User: The target is late endosomal/lysosomal adaptor and MAPK and MTOR activator 5, from Attini ants, and the binder is a nanobody.
Target sequence: MERNLVKTLDDTHDKEGIIGCILADHAGLCLGVKGDASSDSAGLIAAIADLVAKLEPKSGSPIISLQNDNKQCIILRKEPVVGAIYKDISI
Starting nanobody: EVQVVESGGGLVQPGGSLRLSCAASGFTFNDDTTRMAWYRQAPGNQHERVAIIYNKGKLIYRDSVKGRFTISRDNAKNTGYLQMNSLKSEDTAVYYCATSDRPLAYGGGEFDYWGQGTQVTVSS

In silico complex, binder last:
């Protein structure tokens, strides 16, 4: 089980432009992290996903994108977990 | 006090090569915490990021320099590098080294420490 999670995080992190990734449960417990992502953000990622579900209750499982000029954080809720990837978009 | 100082700029003909150096003092490069990037600015243009090496070693390049430029970091010498090959006139700019020694998730600017720049001129 955990070996498949580690492989998924490694494969995701190896993709071009991805600088970090994290998986969490819905209570905000970090299940795994790779690259330039912090386990301390697991609770915030889960909370953002929960609030978006309340904001858009009829949208199912929306893809959440937080973006500035340099970076993009993509959050996806997929039971039983929530995940985030961080991409460098400055170039 | 933290300082970063660029060197290695100069005048070179099209097709030539230069190696820029970024020497840091006041903190130690660390594969767990240190990010480093090269930016450039030509007159009349905004700063643009040329290349970045993230703390866990991920390398990202601007498309116009991919295959020609190589960013690297030598933690033992506390120095970063930009190897620039196959230089073109459009590479003419002042090149700046930027570093940070804090987690990516912090607020504020992406880089804390900037050098004063080194001029690269590609001219026949």
């Amino acid at each position: 089980m955990e070996r498949n999670l580690v492989k998924t995080l490694d494969d995701t992190h190896d993709k071009e432009g991805i600088i970090g990734c994290i998986l969490a449960d819905h209570a905000g417990l970090c299940l795994g992290v790779k690259g330039d992502a912090s386990s301390d953000s697991a609770g915030l990622i889960a909370a953002i996903a929960d609030l978006v579900a309340k904001l858009e209750p009829k949208s199912g499982s929306p893809i959440i994108s937080l973006q500035n000029d340099n970076k993009q954080c993509i959050i996806l809720r997929k039971e039983p977990v929530v995940g985030a990837i961080y991409k460098d978009i400055s170039i | 006090e933290v300082q970063v100082v660029e060197s290695g700029g100069g005048l070179v003909q099209p097709g030539g090569s230069l190696r820029l150096s970024c020497a840091a003092s006041g903190f130690t490069f660390n594969d767990d915490t240190t990010r480093m990037a090269w930016y450039r600015q030509a007159p009349g243009n905004q700063h643009e990021r040329v290349a970045i090496i993230y703390n866990k070693g991920k390398l990202i390049y601007r498309d116009s320099v991919k295959g020609r430029f190589t960013i690297s970091r030598d933690n033992a010498k506390n120095t970063g590098y930009l190897q620039m090959n196959s230089l073109k006139s459009e590479d003419t700019a002042v090149y700046y080294c930027a570093t940070s020694d804090r987690p990516l998730a912090y607020g504020g600017g992406e880089f804390d420490y900037w050098g004063q720049g080194t001029q690269v001129t590609v001219s026949s």
Where do they meet?

Advisor: The modelled site spans strands, loops and helices, mixing hydrophobic target residues such as I19 with charged ones such as D36, K71 and D88. Numbering is sequential along each chain, not an antibody scheme. None of these binders has been made or assayed, so structures and outcomes alike are predictions.

User: Would the nanobody swap L104->F help or hurt the interaction?

Advisor: Neither, really, by prediction, so the start remains the running best. In CDR3, L104 lies against target D36 and K71. Phenylalanine also reaches I19, N70 and D88, but binder R49 loses its hydrogen bond to target S90.

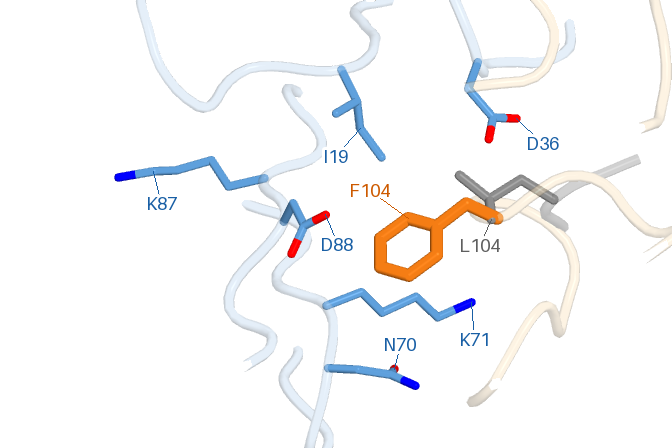
L104->F, with the old side chain gray, the new one orange, and target residues including I19, K71 and D88 blue. These views use one predicted model apiece and draw its polar contacts as dashes; the text goes by what most predictions agree on, which may be fewer bonds.

User: Do R35->N, Y54->H and Y61->I together hurt binding?

Advisor: Yes, predicted binding suffers. Beforehand, Y54 in CDR2 contacts target I19 and hydrogen-bonds to D88, binder Y61 grazes target I91, and R35 in CDR1 has no steady partner. This candidate cannot be placed reliably, so the cause is unclear.

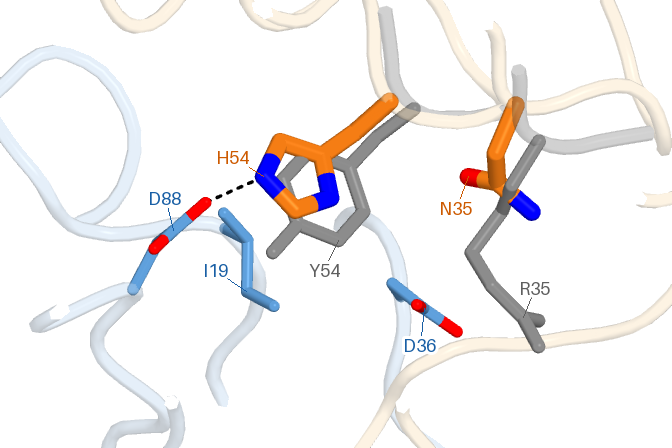
Y54->H and R35->N near target I19, D36 and D88.

User: Tell me whether Y54->A gains or loses affinity.

Advisor: It loses much predicted affinity, and its position is uncertain. Alanine lacks the ring and hydroxyl that suit target I19 and D88, which suggests tyrosine is an anchor.

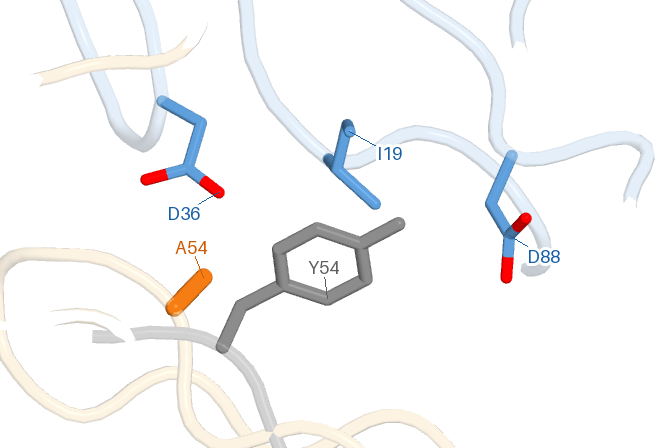
Y54->A beside target I19, D36 and D88.

User: With Y106->F, is binding tightened or loosened?

Advisor: Tightened, by the look of the prediction, making this the running best. Y106 in CDR3 has no stable contact, whereas phenylalanine settles against target L66, Q67, K71, Q72 and C73, its backbone hydrogen-bonding to N68. Shedding the hydroxyl probably makes the ring easier to bury.

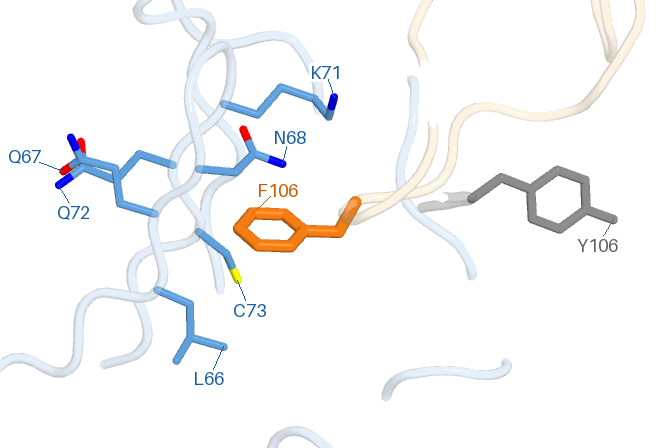
Y106->F near target L66, N68 and C73, with the old binder overlaid on the new pose.

User: Verdict on N55->S, A105->R and G107->N?

Advisor: Beneficial, as computed, and all are carried forward. In CDR3, N107 hydrogen-bonds to target N68, which glycine only brushes. In CDR2, S55 keeps the backbone hydrogen bond to target D36, while binder position 105 still just grazes target K71. The new bond may help, but no swap is isolated.

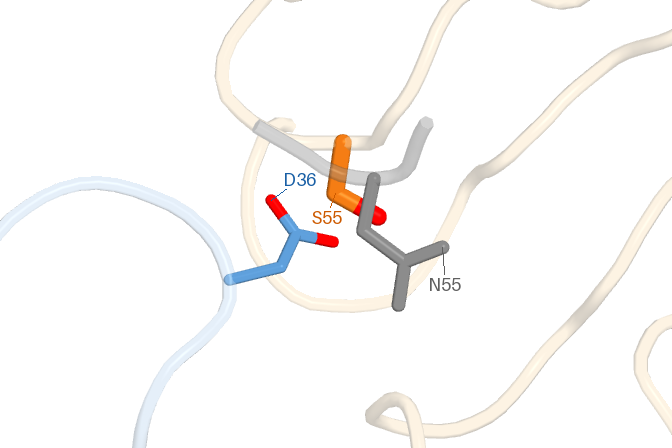
N55->S beside target D36.

User: Would I60->V help or hurt?

Advisor: Hurt, the prediction says. I60 in CDR2 rests against target G17 and D88, while valine reaches only D88, and binder K66 loses its salt bridge to target E16. Despite new contacts elsewhere, the longer side chain seems to fit better.

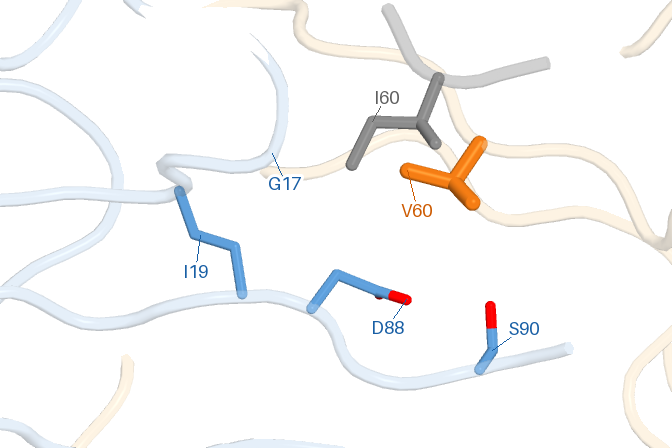
I60->V near target G17 and D88.

User: Does K58->Q with F106->Y hurt binding?

Advisor: Yes, badly, by prediction. K58 in CDR2 hydrogen-bonds to the target backbone at H13, K15 and I18, an arrangement suited to lysine's charged tip, and glutamine keeps only I18. Tyrosine at binder position 106 leaves the patch around target L66 and C73. Either loss could matter.

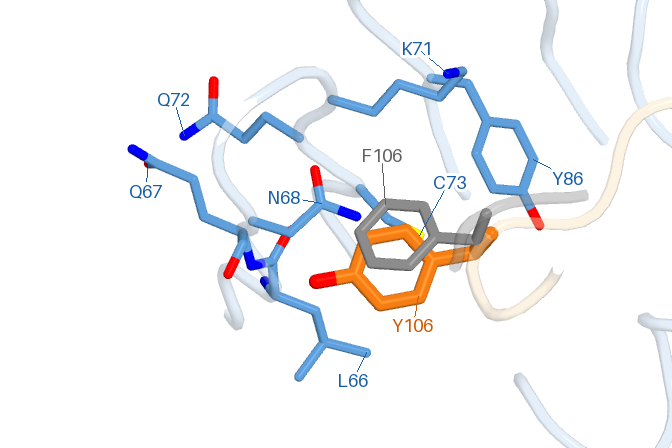
F106->Y near target L66, C73 and Y86.

User: Does the Y54->L candidate gain or lose affinity?

Advisor: It loses predicted affinity heavily. No dependable pose emerges, but leucine cannot reproduce tyrosine's hydrogen bond to target D88 or its flat surface against I19 and D36. Hydrophobic bulk alone appears insufficient.

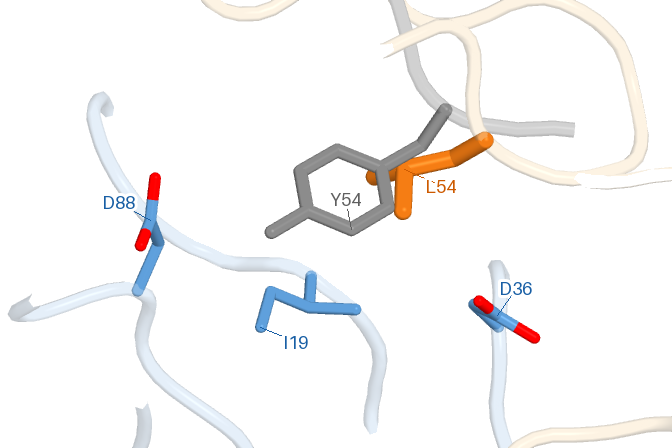
Y54->L beside target I19, D36 and D88.

User: With Y54->L, S55->R and I60->R, is binding tightened or loosened?

Advisor: Greatly loosened, as modelled. In the running best, these CDR2 residues meet target G17, I19, D36 and D88; their new contacts are uncertain. Y54->L is damaging alone, so the arginines cannot be judged.

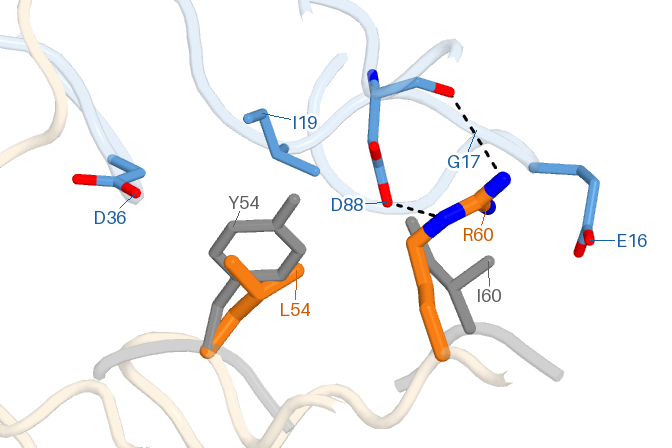
I60->R and Y54->L near target G17, I19 and D88.

User: Verdict on K56->G with N107->L?

Advisor: Beneficial in the prediction, and this becomes the running best. L107 lies along target Q67, N68, K71, Q72 and C73, with backbone hydrogen bonds to N68 and K71, where asparagine only bonds to N68. In CDR2, glycine gives up most of lysine's contact with target G35 and D36, while binder R35 gains a salt bridge to D36. Both better packing and a more flexible loop could contribute.

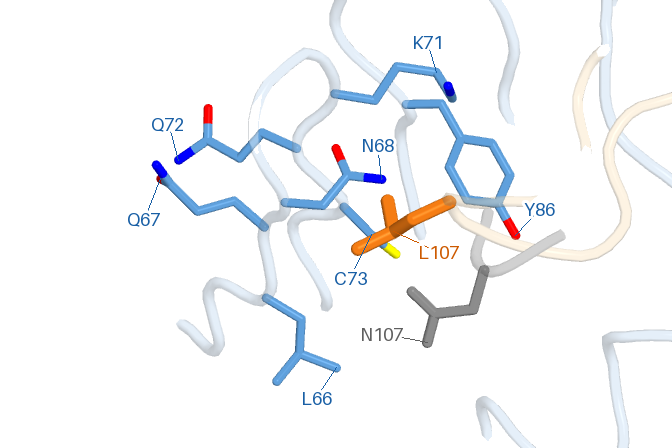
N107->L near target Q67, K71 and C73, with the old binder overlaid on the new pose.

User: Would Y54->N, G56->S and L107->T help or hurt?

Advisor: Hurt severely, by prediction. The candidate has no trustworthy placement. It removes both the ring facing target I19 and the leucine facing C73, so serine's effect cannot be separated.

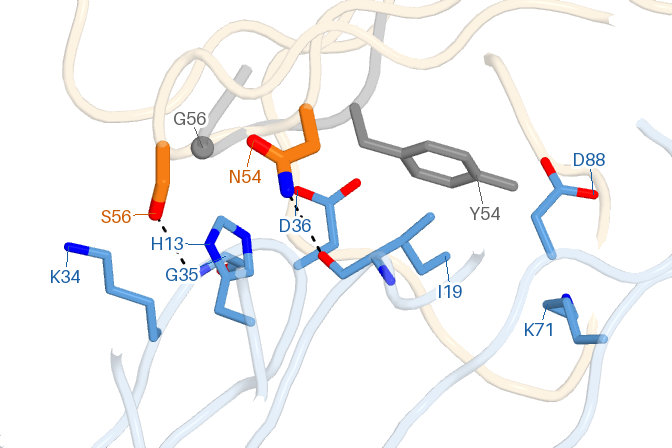
Y54->N and G56->S near target I19, G35 and D88.

User: Does Y54->P with R105->K hurt binding?

Advisor: Yes, computed binding falls sharply, and the pose is unresolved. In the running best, R105 bonds to target S41 and Y86 through its backbone, which lysine shares. Proline is the likelier cause, since it removes tyrosine's contacts and constrains the backbone.

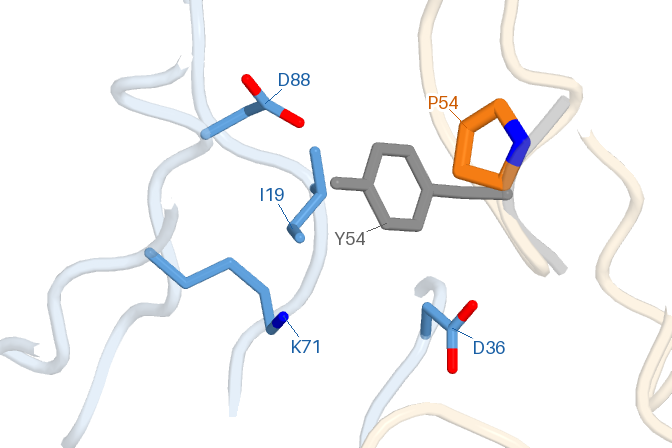
Y54->P near target I19, D36 and D88, with the variant overlaid on the earlier pose.

User: Tell me whether L107->T alone gains or loses affinity.

Advisor: It loses predicted affinity. Threonine holds none of leucine's contacts around target Q67 and C73, probably because it is shorter and more polar. Binder R105 also loses its backbone bonds to the target.

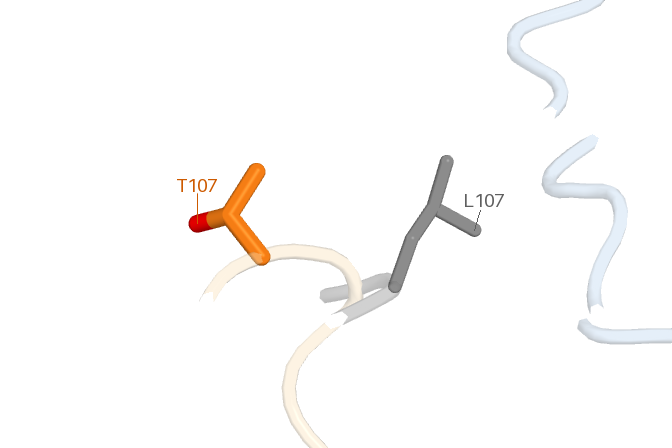
L107->T, with the old binder overlaid on the new pose and no target residue close enough to draw.

User: With R105->Y, is binding tightened or loosened?

Advisor: Seemingly neither, as modelled, so arginine stays. Tyrosine leans on target D40, S41 and L44, but the backbone bond to Y86 disappears, as does binder E110's bond to target N70. Gains and losses may cancel.

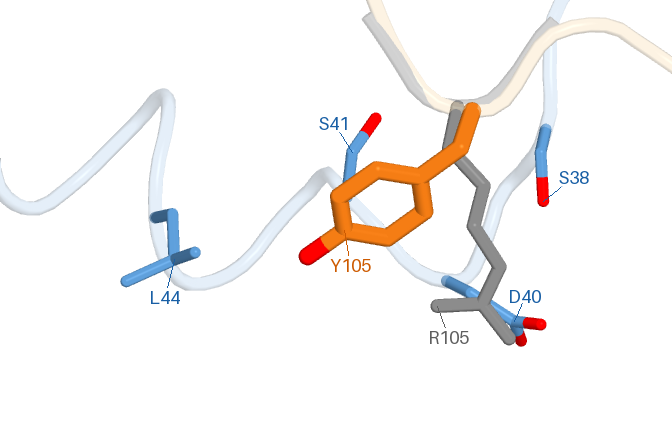
R105->Y near target D40, S41 and L44.

User: Verdict on P103->Y?

Advisor: Detrimental, by prediction. Either residue at this CDR3 position contacts target A37 and S38, but with tyrosine, binder K58, L104 and R105 lose hydrogen bonds to target I18, S38 and S41, respectively. Proline's rigidity may keep the loop aligned.

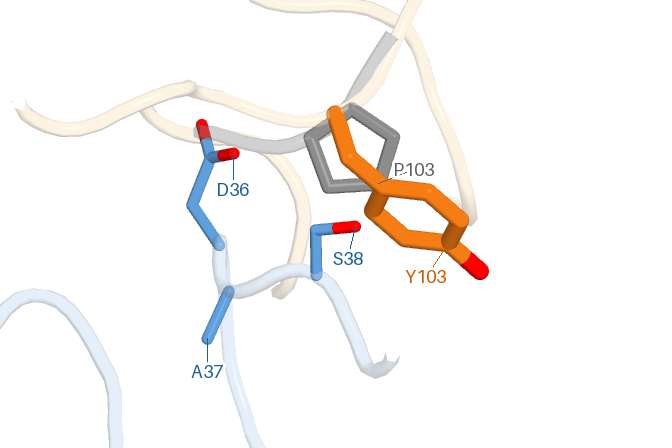
P103->Y beside target D36, A37 and S38.

User: Would L104->I with L107->F help or hurt?

Advisor: Hurt, as computed. I104 keeps leucine's contacts and adds target Y86. F107 reaches target L66 but loses Q72 and the backbone bonds to N68 and K71. The ring may fit less well, though neither swap is isolated.

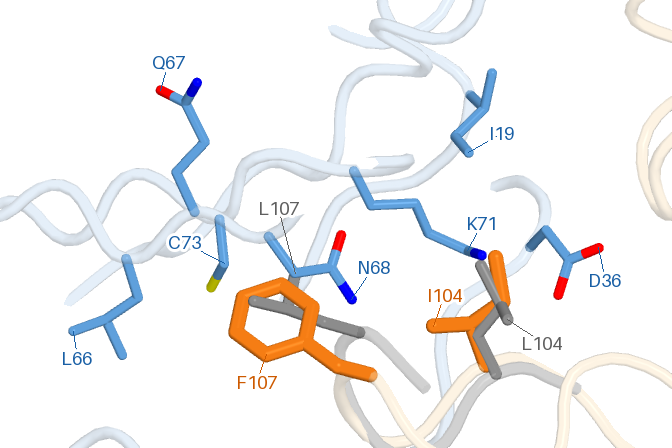
L107->F and L104->I near target D36, L66, N68 and K71.

User: Do G56->H, R105->V and L107->Q hurt binding?

Advisor: Yes, the predicted loss is large. H56 gains a hydrogen bond to the backbone of target G35, but V105 loses the bonds to target S41 and Y86, and Q107 finds no lasting contact. Losing leucine plausibly explains part of the drop.

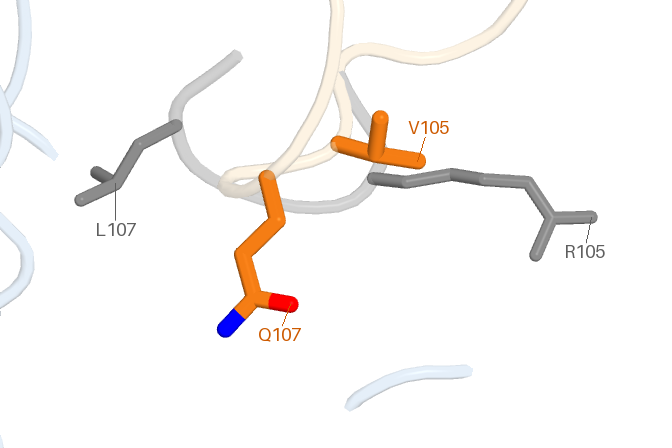
L107->Q and R105->V, with the old binder overlaid on the new pose and no target residue close enough to draw.

User: Does R105->K alone gain or lose affinity?

Advisor: Neither; predicted affinity is about the same, and the running best stands. Lysine keeps the backbone bonds to target S41 and Y86, suggesting that arginine's particular tip matters little.

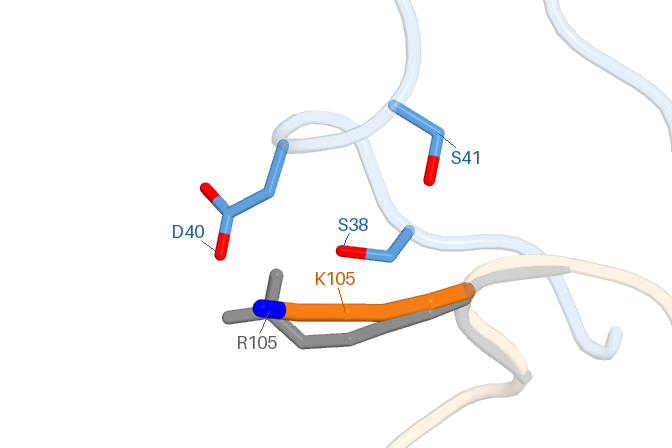
R105->K near target S38, D40 and S41.

User: Which candidate is best overall?

Advisor: The one carrying N55->S, K56->G, A105->R, Y106->F and G107->L relative to the start. Its predicted binding is far better, and its interface is confidently modelled.
Final sequence: EVQVVESGGGLVQPGGSLRLSCAASGFTFNDDTTRMAWYRQAPGNQHERVAIIYSGGKLIYRDSVKGRFTISRDNAKNTGYLQMNSLKSEDTAVYYCATSDRPLRFLGGEFDYWGQGTQVTVSS

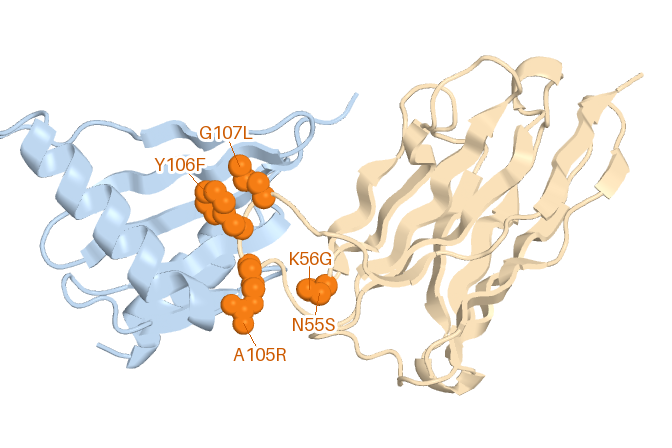
The final complex, with the target pale blue, the binder pale orange, and side chains that differ from the start as orange spheres.

User: What does this target want from a binder?

Advisor: In CDR2, the predictions favor tyrosine at 54 against target I19 and D88, lysine at 58 for the target backbone around H13, and isoleucine over valine at 60. Small residues at 55 and 56 fit, though their separate effects are unknown. Around them, binder R35, R49 and E110 form salt bridges with target D36, D88 and K71, respectively.

In CDR3, they favor proline at 103 beside target A37 and S38, phenylalanine at 106 against target L66, C73 and Y86, and leucine at 107 along target Q67, N68 and K71 to C73. Binder position 104 tolerates phenylalanine, and 105 accepts lysine or tyrosine, without a clear gain.

The predictions argue against replacing Y54 or P103, restoring the hydroxyl at 106, or trading L107 for a polar residue. Extra contact seems to offer little when hydrogen bonds are lost in exchange.